Interviewer: The target is a metal-dependent hydrolase from Bacteroidota, possibly a single domain of it: MDPLKFPIGPFSIRETNRPRAERIEDIRNFPEQIKNLIEPLQPEGLHYTYRPGGWTIQQLIHHCADSHMNAVIRFKLALTEDQPTILPYRQSAWAELYDTQKVDIWWSVRLLEGLHKRWTALLENMTEAEFSRTYIHPEHAHSIFTLDEATAQYSWHCRHHLAHLQLAINQNS

The starting design is this minibinder: VKVEDVTSEADLRAYLRPKIRGNDLDRRAGNTSSDAEIDRILSKLTPAQRKIYHEVMVETFIEVNYR

Backbone model:
Amino acid sequence: MDPLKFPIGPFSIRETNRPRAERIEDIRNFPEQIKNLIEPLQPEGLHYTYRPGGWTIQQLIHHCADSHMNAVIRFKLALTEDQPTILPYRQSAWAELYDTQKVDIWWSVRLLEGLHKRWTALLENMTEAEFSRTYIHPEHAHSIFTLDEATAQYSWHCRHHLAHLQLAINQNS
Amino acid sequence: VKVEDVTSEADLRAYLRPKIRGNDLDRRAGNTSSDAEIDRILSKLTPAQRKIYHEVMVETFIEVNYR
């Protein structure tokens, strides 16, 4: 397994064994953790990457906002519809769009702050029955995900990209 | 080797992973022809083995979709 691509390892189903409160705390703390790492960064650091063929810090921060906007939409669809099929998105293509390439990353930090505030409030007030609700991802036959699993996925995703951000900073400093 | 001949959990995961990954890649390309094999495999699994299928599906899907 490539340690630069998966610095904390690939997602494991064992992430669902972590207490849910801890998974929610990873999500709650993510915007502040991002801010702490990028606040001292000089403008030339926006071009640093965590691995050959990976994203720049510029792309990574905007990707986190894009990914987590999609995640919150999927949570709300699954909470309000009976097992909805969600819309996939092409994250690599999104990472090449004008705003990802050119817009100040601090706008996505602000987006993440607002988004994660609402997202964690939602998560903390969901019942066990609500965490058992599901959505279908159309990119696999029988790809039915519970919101509990999605919470594990996005707890890992926050930690995964924090590790990428740290790698990009460390390898170029 | 047929899925019904796989008895250990570790061997079942090893059998399933390439099948699931192949279906993920096919569907991302708009191709559903491997769905029938997935359906056949699922029809042969016990409830406990379907839980293992689900775990492998979640892990494989995330691995394929993340950078």
């Amino acid at each position: 397994m490539d340690p630069l691509k998966f610095p904390i390892g690939p997602f494991s189903i064992r992430e669902t064994n972590r207490p849910r409160a801890e998974r929610i705390e990873d999500i709650r703390n993510f915007p502040e953790q991002i801010k702490n790492l990028i606040e001292p960064l000089q403008p030339e650091g926006l071009h640093y990457t965590y691995r050959p063929g990976g994203w720049t810090i510029q792309q990574l921060i905007h990707h986190c906002a894009d990914s987590h906007m999609n995640a919150v939409i999927r949570f709300k669809l699954a909470l309000t519809e009976d097992q909805p099929t969600i819309l996939p998105y092409r994250q690599s293509a999104w990472a090449e769009l004008y705003d990802t390439q050119k817009v100040d990353i601090w706008w996505s930090v602000r987006l993440l702050e607002g988004l994660h505030k609402r997202w964690t409030a939602l998560l903390e007030n969901m019942t066990e029955a609500e965490f058992s609700r599901t959505y279908i991802h159309p990119e696999h036959a029988h790809s039915i995900f519970t919101l509990d699993e999605a919470t594990a996925q996005y707890s890992w995703h926050c930690r995964h990209h924090l590790a990428h951000l740290q790698l990009a900073i460390n390898q170029n400093s | 080797v047929k899925v019904e001949d796989v008895t250990s959990e570790a061997d079942l995961r090893a059998y399933l992973r390439p099948k699931i990954r192949g279906n993920d890649l096919d569907r991302r390309a708009g191709n559903t022809s491997s769905d029938a094999e997935i359906d056949r495999i699922l029809s042969k699994l016990t409830p406990a083995q379907r839980k293992i299928y689900h775990e492998v599906m979640v892990e494989t899907f995330i691995e394929v979709n993340y950078r």

How does it sit?

Designer: Every structure and outcome here is computed, with no experiment behind it. The binder's first two helices gather around a target loop running from Pro138 to His142. Its third helix lays Met57, Val58, Phe61 and Ile62 across a surface that includes the target's Phe11, Ile13 and Phe145, and its tail reaches the target's Arg51, Trp55 and Gln91. This is our initial baseline, and any design that beats the baseline replaces it.

Interviewer: If a design with valine in place of Arg28 were built, would it beat the baseline?

Designer: Probably not; it is predicted to fall far short, with no reliable pose. Arg28, on the first helix, rests against the target's Glu139 and forms a salt bridge with it. Valine has neither the charge nor the reach, and it also suits helices less well.

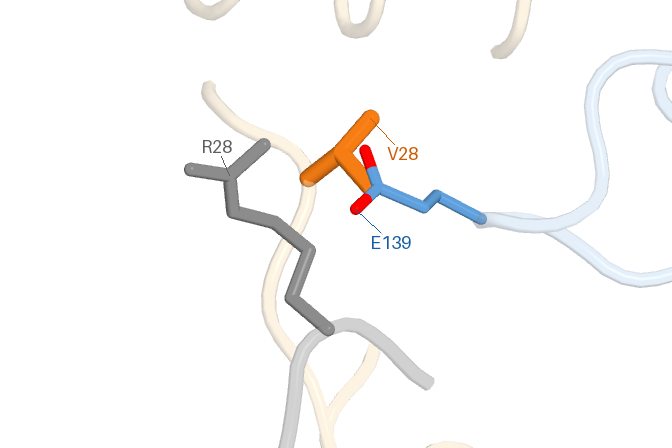
Valine in place of Arg28, overlaid on the earlier pose near Glu139, with the old side chain gray, the new one orange and target residues blue. In every panel, a dashed line is a polar contact in that particular model; the description keeps to bonds found in a majority of the models.

Interviewer: Does the binder attach better with glutamate in place of Arg67?

Designer: Yes, it is predicted to attach better. This tail arginine sits close to the target's Arg51, positive against positive. Glutamate forms a salt bridge there and a hydrogen bond to the target's Tyr50, which plausibly explains the gain. The mutation is kept. The binder's Arg28 loses its salt bridge in this design, so that bond alone cannot explain the valine result.

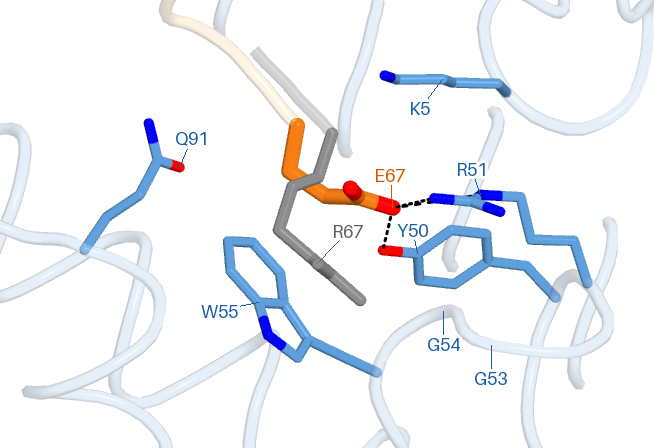
Glutamate in place of Arg67, with the target's Tyr50, Arg51 and Trp55.

Interviewer: What happens to binding with lysine in place of Glu59?

Designer: Predicted binding deteriorates sharply, and no convincing pose emerges. Glu59, on the third helix, lies against the target's Phe11, Ser12 and Ile13 and hydrogen-bonds to the Ile13 backbone. Lysine cannot accept a hydrogen bond as a carboxylate does, which may be the trouble.

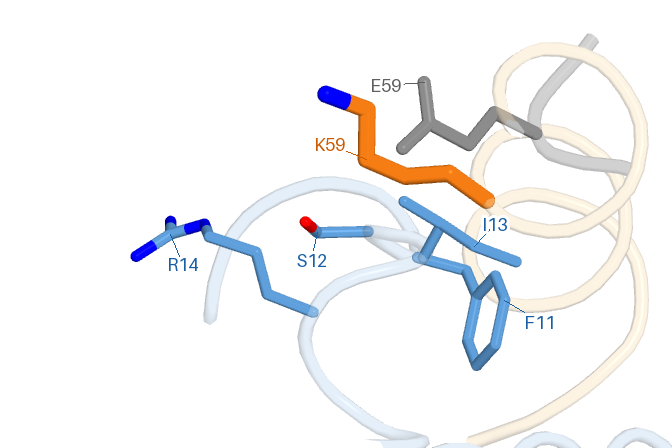
Lysine in place of Glu59, overlaid on the earlier pose near the target's Phe11, Ser12, Ile13 and Arg14.

Interviewer: Would a design with lysine in place of Arg21, valine in place of Phe61, serine in place of Asn65 and aspartate in place of Tyr66 beat the baseline?

Designer: Most likely yes, by the prediction, and these mutations carry forward. Position 21 makes no steady contact either way. On the third helix, Val61 keeps the target's Phe145 and trades His137 and Glu139 for His140. In the tail, Ser65 and Asp66 only graze the target's Gln91, giving up a backbone hydrogen bond to it and the tyrosine's bonds to Gln153 and Tyr154. Meanwhile the binder's Arg28 regains its salt bridge and Ile62 reaches the target's Phe145. Smaller side chains may let the helix settle, but no single mutation can be credited.

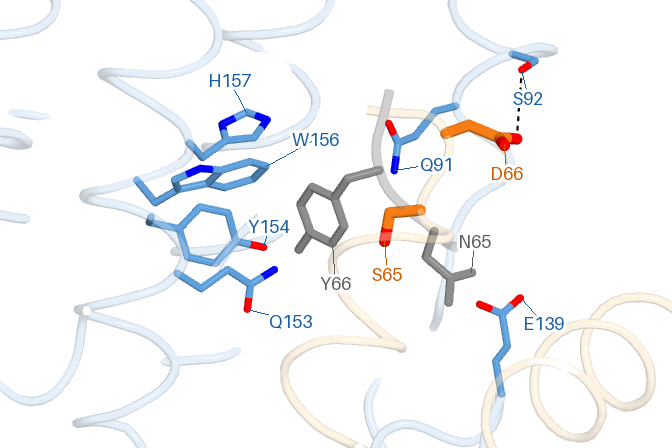
Aspartate in place of Tyr66 and serine in place of Asn65, with the target's Gln91, Gln153 and Tyr154.

Interviewer: Is attachment better with leucine in place of Glu63?

Designer: No, it is predicted to be much weaker, without a dependable pose. Glu63, late in the third helix, leans on the target's Phe6. Leucine would seem a reasonable partner for that ring, so the contacts don't explain this.

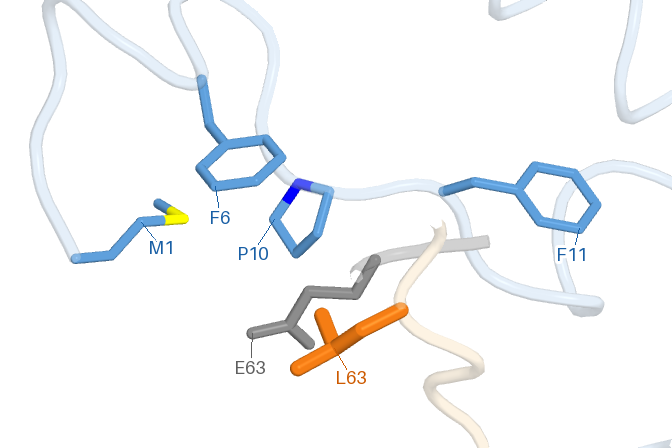
Leucine in place of Glu63, with the target's Phe6, Pro10 and Phe11.

Interviewer: What does valine in place of Ile62 do to binding?

Designer: Modelled binding drops steeply, and the pose becomes uncertain. Ile62 nestles among the target's Phe11, Phe145, Gln153 and Trp156. Valine is just one carbon smaller, which suggests this largely aromatic pocket needs filling fully.

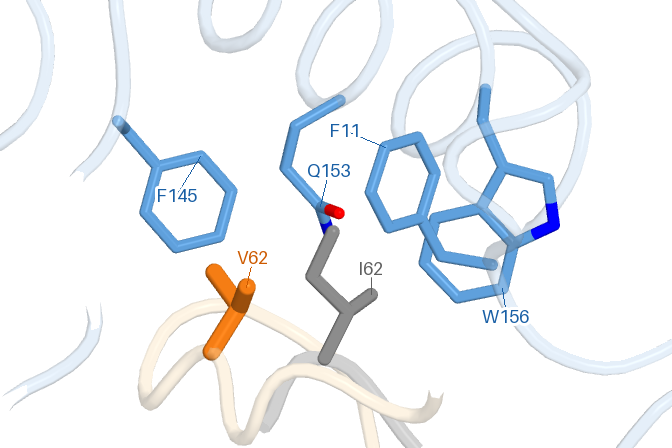
Valine in place of Ile62, with the target's Phe11, Phe145, Gln153 and Trp156.

Interviewer: Would leucine in place of Val58 outdo the baseline?

Designer: Probably not; the prediction puts it far behind, with no settled placement. Val58 fits against the target's Phe11, Ile13 and Phe145. Leucine is also hydrophobic but longer and differently branched, so shape seems to matter here.

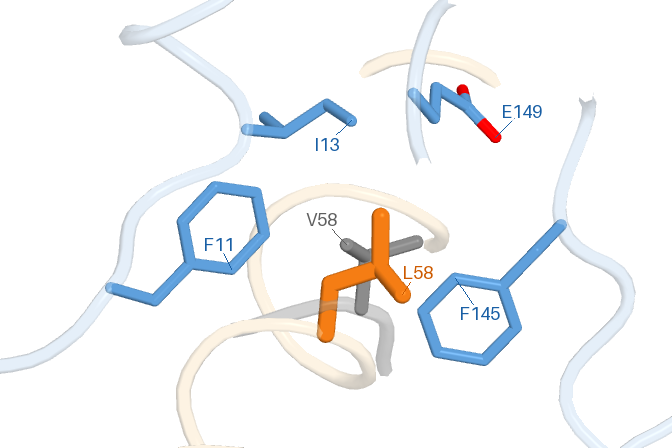
Leucine in place of Val58, with the target's Phe11, Ile13 and Phe145.

Interviewer: Does the binder hold on better with leucine in place of Met57?

Designer: No, it is expected to hold far less well, and its position is unresolved. Met57 lies along the target's strand at Ser143 and Phe145. A flexible, unbranched chain may follow that surface in a way leucine cannot.

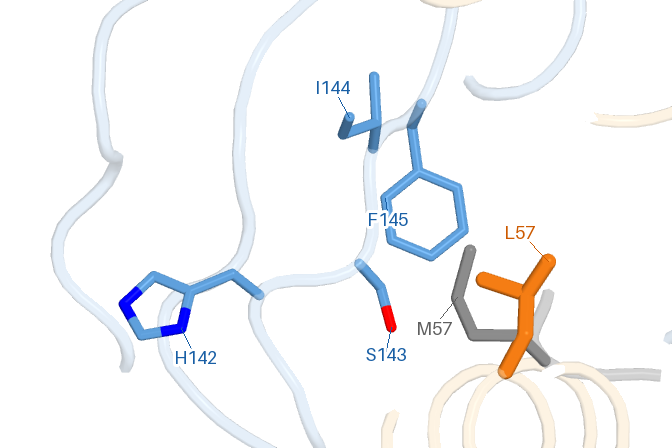
Leucine in place of Met57, with the target's Ser143 and Phe145.

Interviewer: What happens with lysine in place of Glu59 on the present baseline?

Designer: Predicted binding again falls heavily, with no trustworthy pose. Glu59 still hydrogen-bonds to the target's Ile13 backbone in this baseline, and the repeat supports a need for an acceptor there.

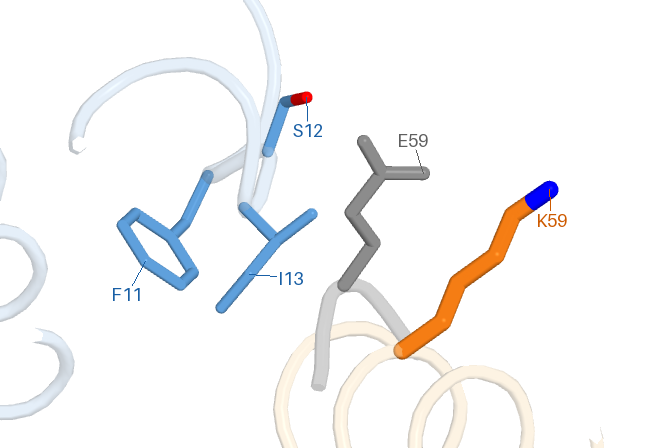
Lysine in place of Glu59, with the target's Phe11, Ser12 and Ile13.

Interviewer: Would glutamate in place of Asp66 make a stronger binder?

Designer: Probably not; it is computed to be far weaker and finds no clear pose. Asp66 only brushes the target's Gln91, and the charge is unchanged, so the contacts offer no explanation.

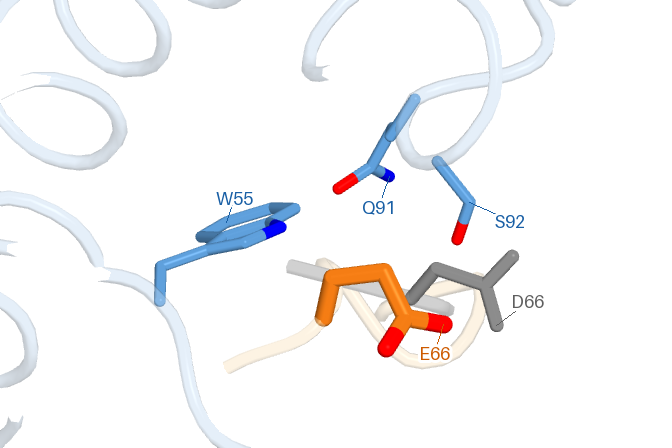
Glutamate in place of Asp66, with the target's Trp55, Gln91 and Ser92.

Interviewer: Is attachment better with proline in place of Ile38, tryptophan in place of His54 and tyrosine in place of Glu55?

Designer: No, predicted attachment is far worse, with no credible pose. Ile38, on the second helix, touches the target's Ala141. On the third, His54 hydrogen-bonds to the target's Glu149 and Glu55 rests on Ile13. Proline could disrupt its helix, and the larger rings could crowd the interface, but the effects can't be separated.

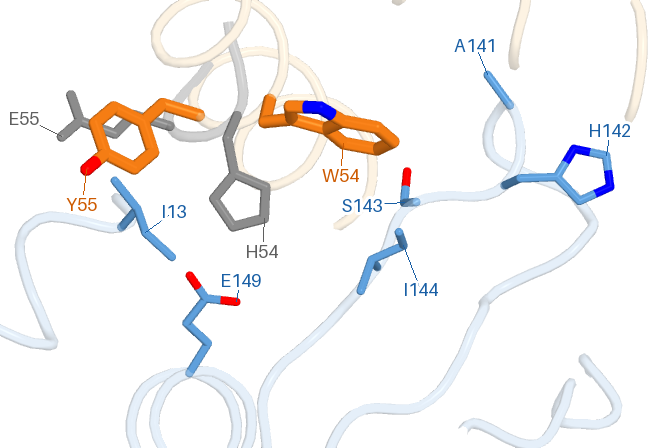
Tryptophan in place of His54 and tyrosine in place of Glu55, with the target's Ile13 and Glu149.

Interviewer: What becomes of binding with arginine in place of Glu67?

Designer: It deteriorates greatly in the prediction, leaving no firm pose. In this baseline Glu67 only skims the target's Trp55, Gln91, His160 and His161, so close contacts say little. Restoring a positive charge in the region of the target's Arg51 may bring back repulsion.

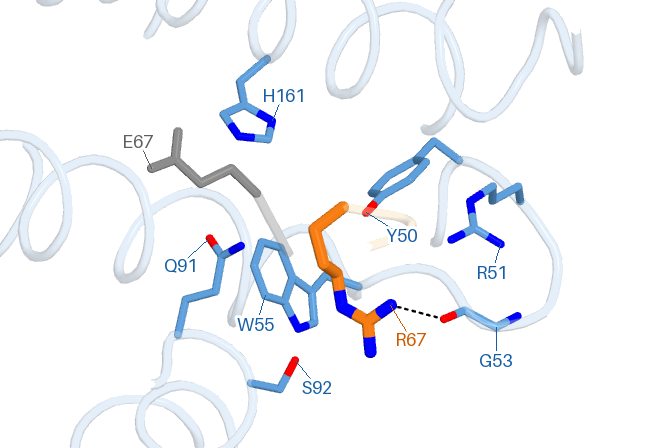
Arginine in place of Glu67, with the target's Arg51, Trp55, Gln91 and His161.

Interviewer: Would asparagine in place of Lys2, glutamate in place of Pro18 and alanine in place of Asp24 beat the baseline?

Designer: Most likely yes; the design is predicted to bind better and becomes the baseline. Positions 2 and 18 stay clear of the target, though removing proline could steady the first helix. Further along that helix, Asp24 hydrogen-bonds to the target's His140, whereas alanine touches Glu139. Removing an acid beside that glutamate may help, though this mutation isn't isolated. The binder's Ile38 also gains contact with the target's His140, and Asp66 a backbone bond to Gln91, while Ile62 loses Trp156.

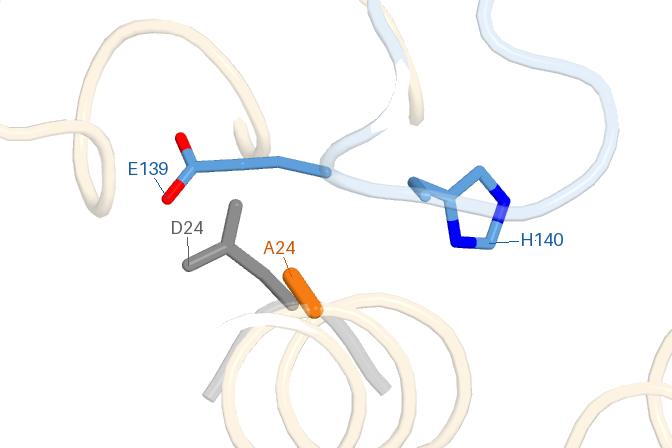
Alanine in place of Asp24, with the target's Glu139 and His140.

Interviewer: Does it attach better with valine in place of Leu42, threonine in place of Val58 and aspartate in place of Glu63?

Designer: No, much less well by the prediction, and no pose is convincing. Leu42, on the second helix, meets the target's His142, and Glu63 hardly reaches Phe6; both get shorter. Threonine would put a hydroxyl against the target's hydrophobic Phe11, Ile13 and Phe145. That is a plausible cost, but any of these mutations could be responsible.

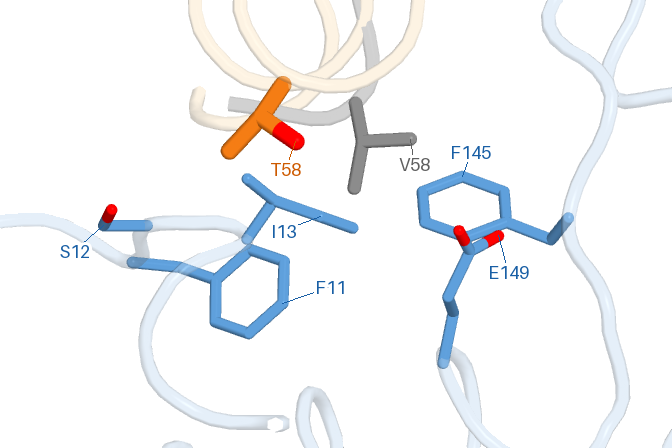
Threonine in place of Val58, with the target's Phe11, Ile13 and Phe145.

Interviewer: What happens to binding with methionine in place of Ala24?

Designer: Predicted binding improves, and the mutation is kept. Alanine touches only the target's Glu139, while methionine spans Glu139 and His140. It seems to recover the histidine contact without aspartate's charge. The binder's Ile38 also picks up the target's His142, though a few contacts elsewhere lapse.

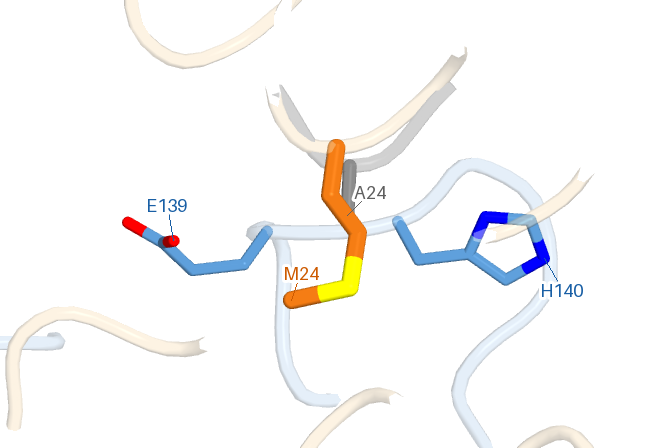
Methionine in place of Ala24, with the target's Glu139 and His140.

Interviewer: On this baseline, would leucine in place of Glu63 come out ahead?

Designer: Probably not; they are predicted to be about even, so the baseline stays. Glu63 now only grazes the target's Phe6 and Pro10. Leucine settles against Phe6, but the binder's Val58 and Glu59 lose touch with the target's Phe11, perhaps offsetting that. The same mutation was very costly earlier, so its predicted effect depends on the surrounding design.

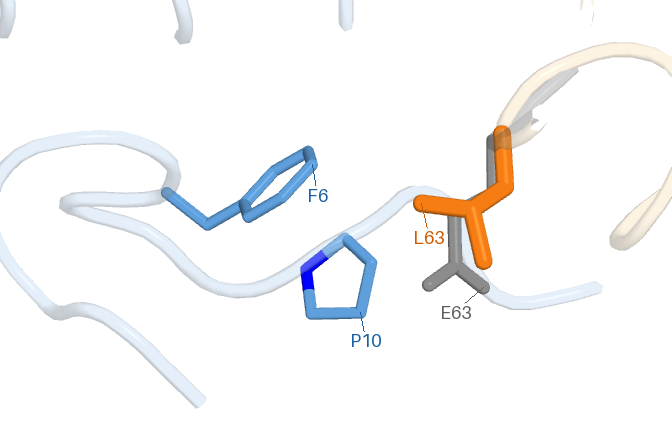
Leucine in place of Glu63, with the target's Phe6 and Pro10.

Interviewer: Which design is best overall?

Designer: The one that introduces Met24: VNVEDVTSEADLRAYLREKIKGNMLDRRAGNTSSDAEIDRILSKLTPAQRKIYHEVMVETVIEVSDE

It also carries Asn2, Glu18, Lys21, Val61, Ser65, Asp66 and Glu67, and is predicted to bind far better than the start, with a confidently modelled interface. Its tail has shifted: Asp66 hydrogen-bonds to the target's Gln91 and Ser92, and Glu67 now forms a salt bridge with the target's Arg74 and a hydrogen bond to His137.

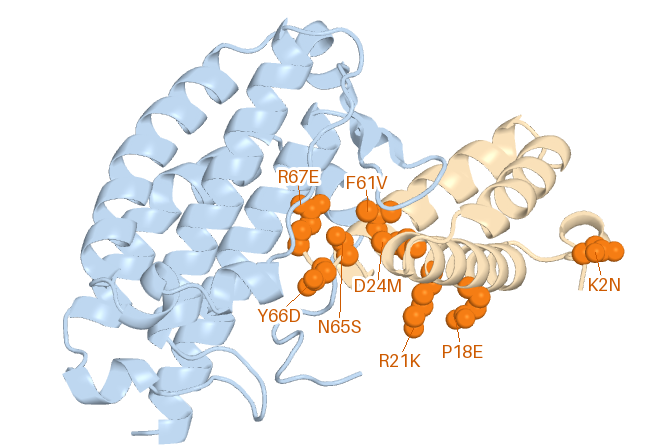
The final complex, with the target pale blue, the binder pale orange and side chains that differ from the start as orange spheres.

Interviewer: What does this target want from a binder?

Designer: The predictions favor closely fitted hydrophobic side chains on the third helix, with Met57, Val58 and Ile62 covering the target's patch of Phe11, Ile13 and Phe145. Beside them, the binder's Glu59 supplies an acceptor for the target's Ile13 backbone. Facing the target's Glu139 and His140, they favor a long, uncharged side chain at binder position 24 and arginine at 28. Near the target's arginines they favor an acidic tail, Asp66 and Glu67. They argue against positive charge at binder positions 59 and 67, lengthening Asp66, and even modest changes of size or branching at 57, 58 and 62.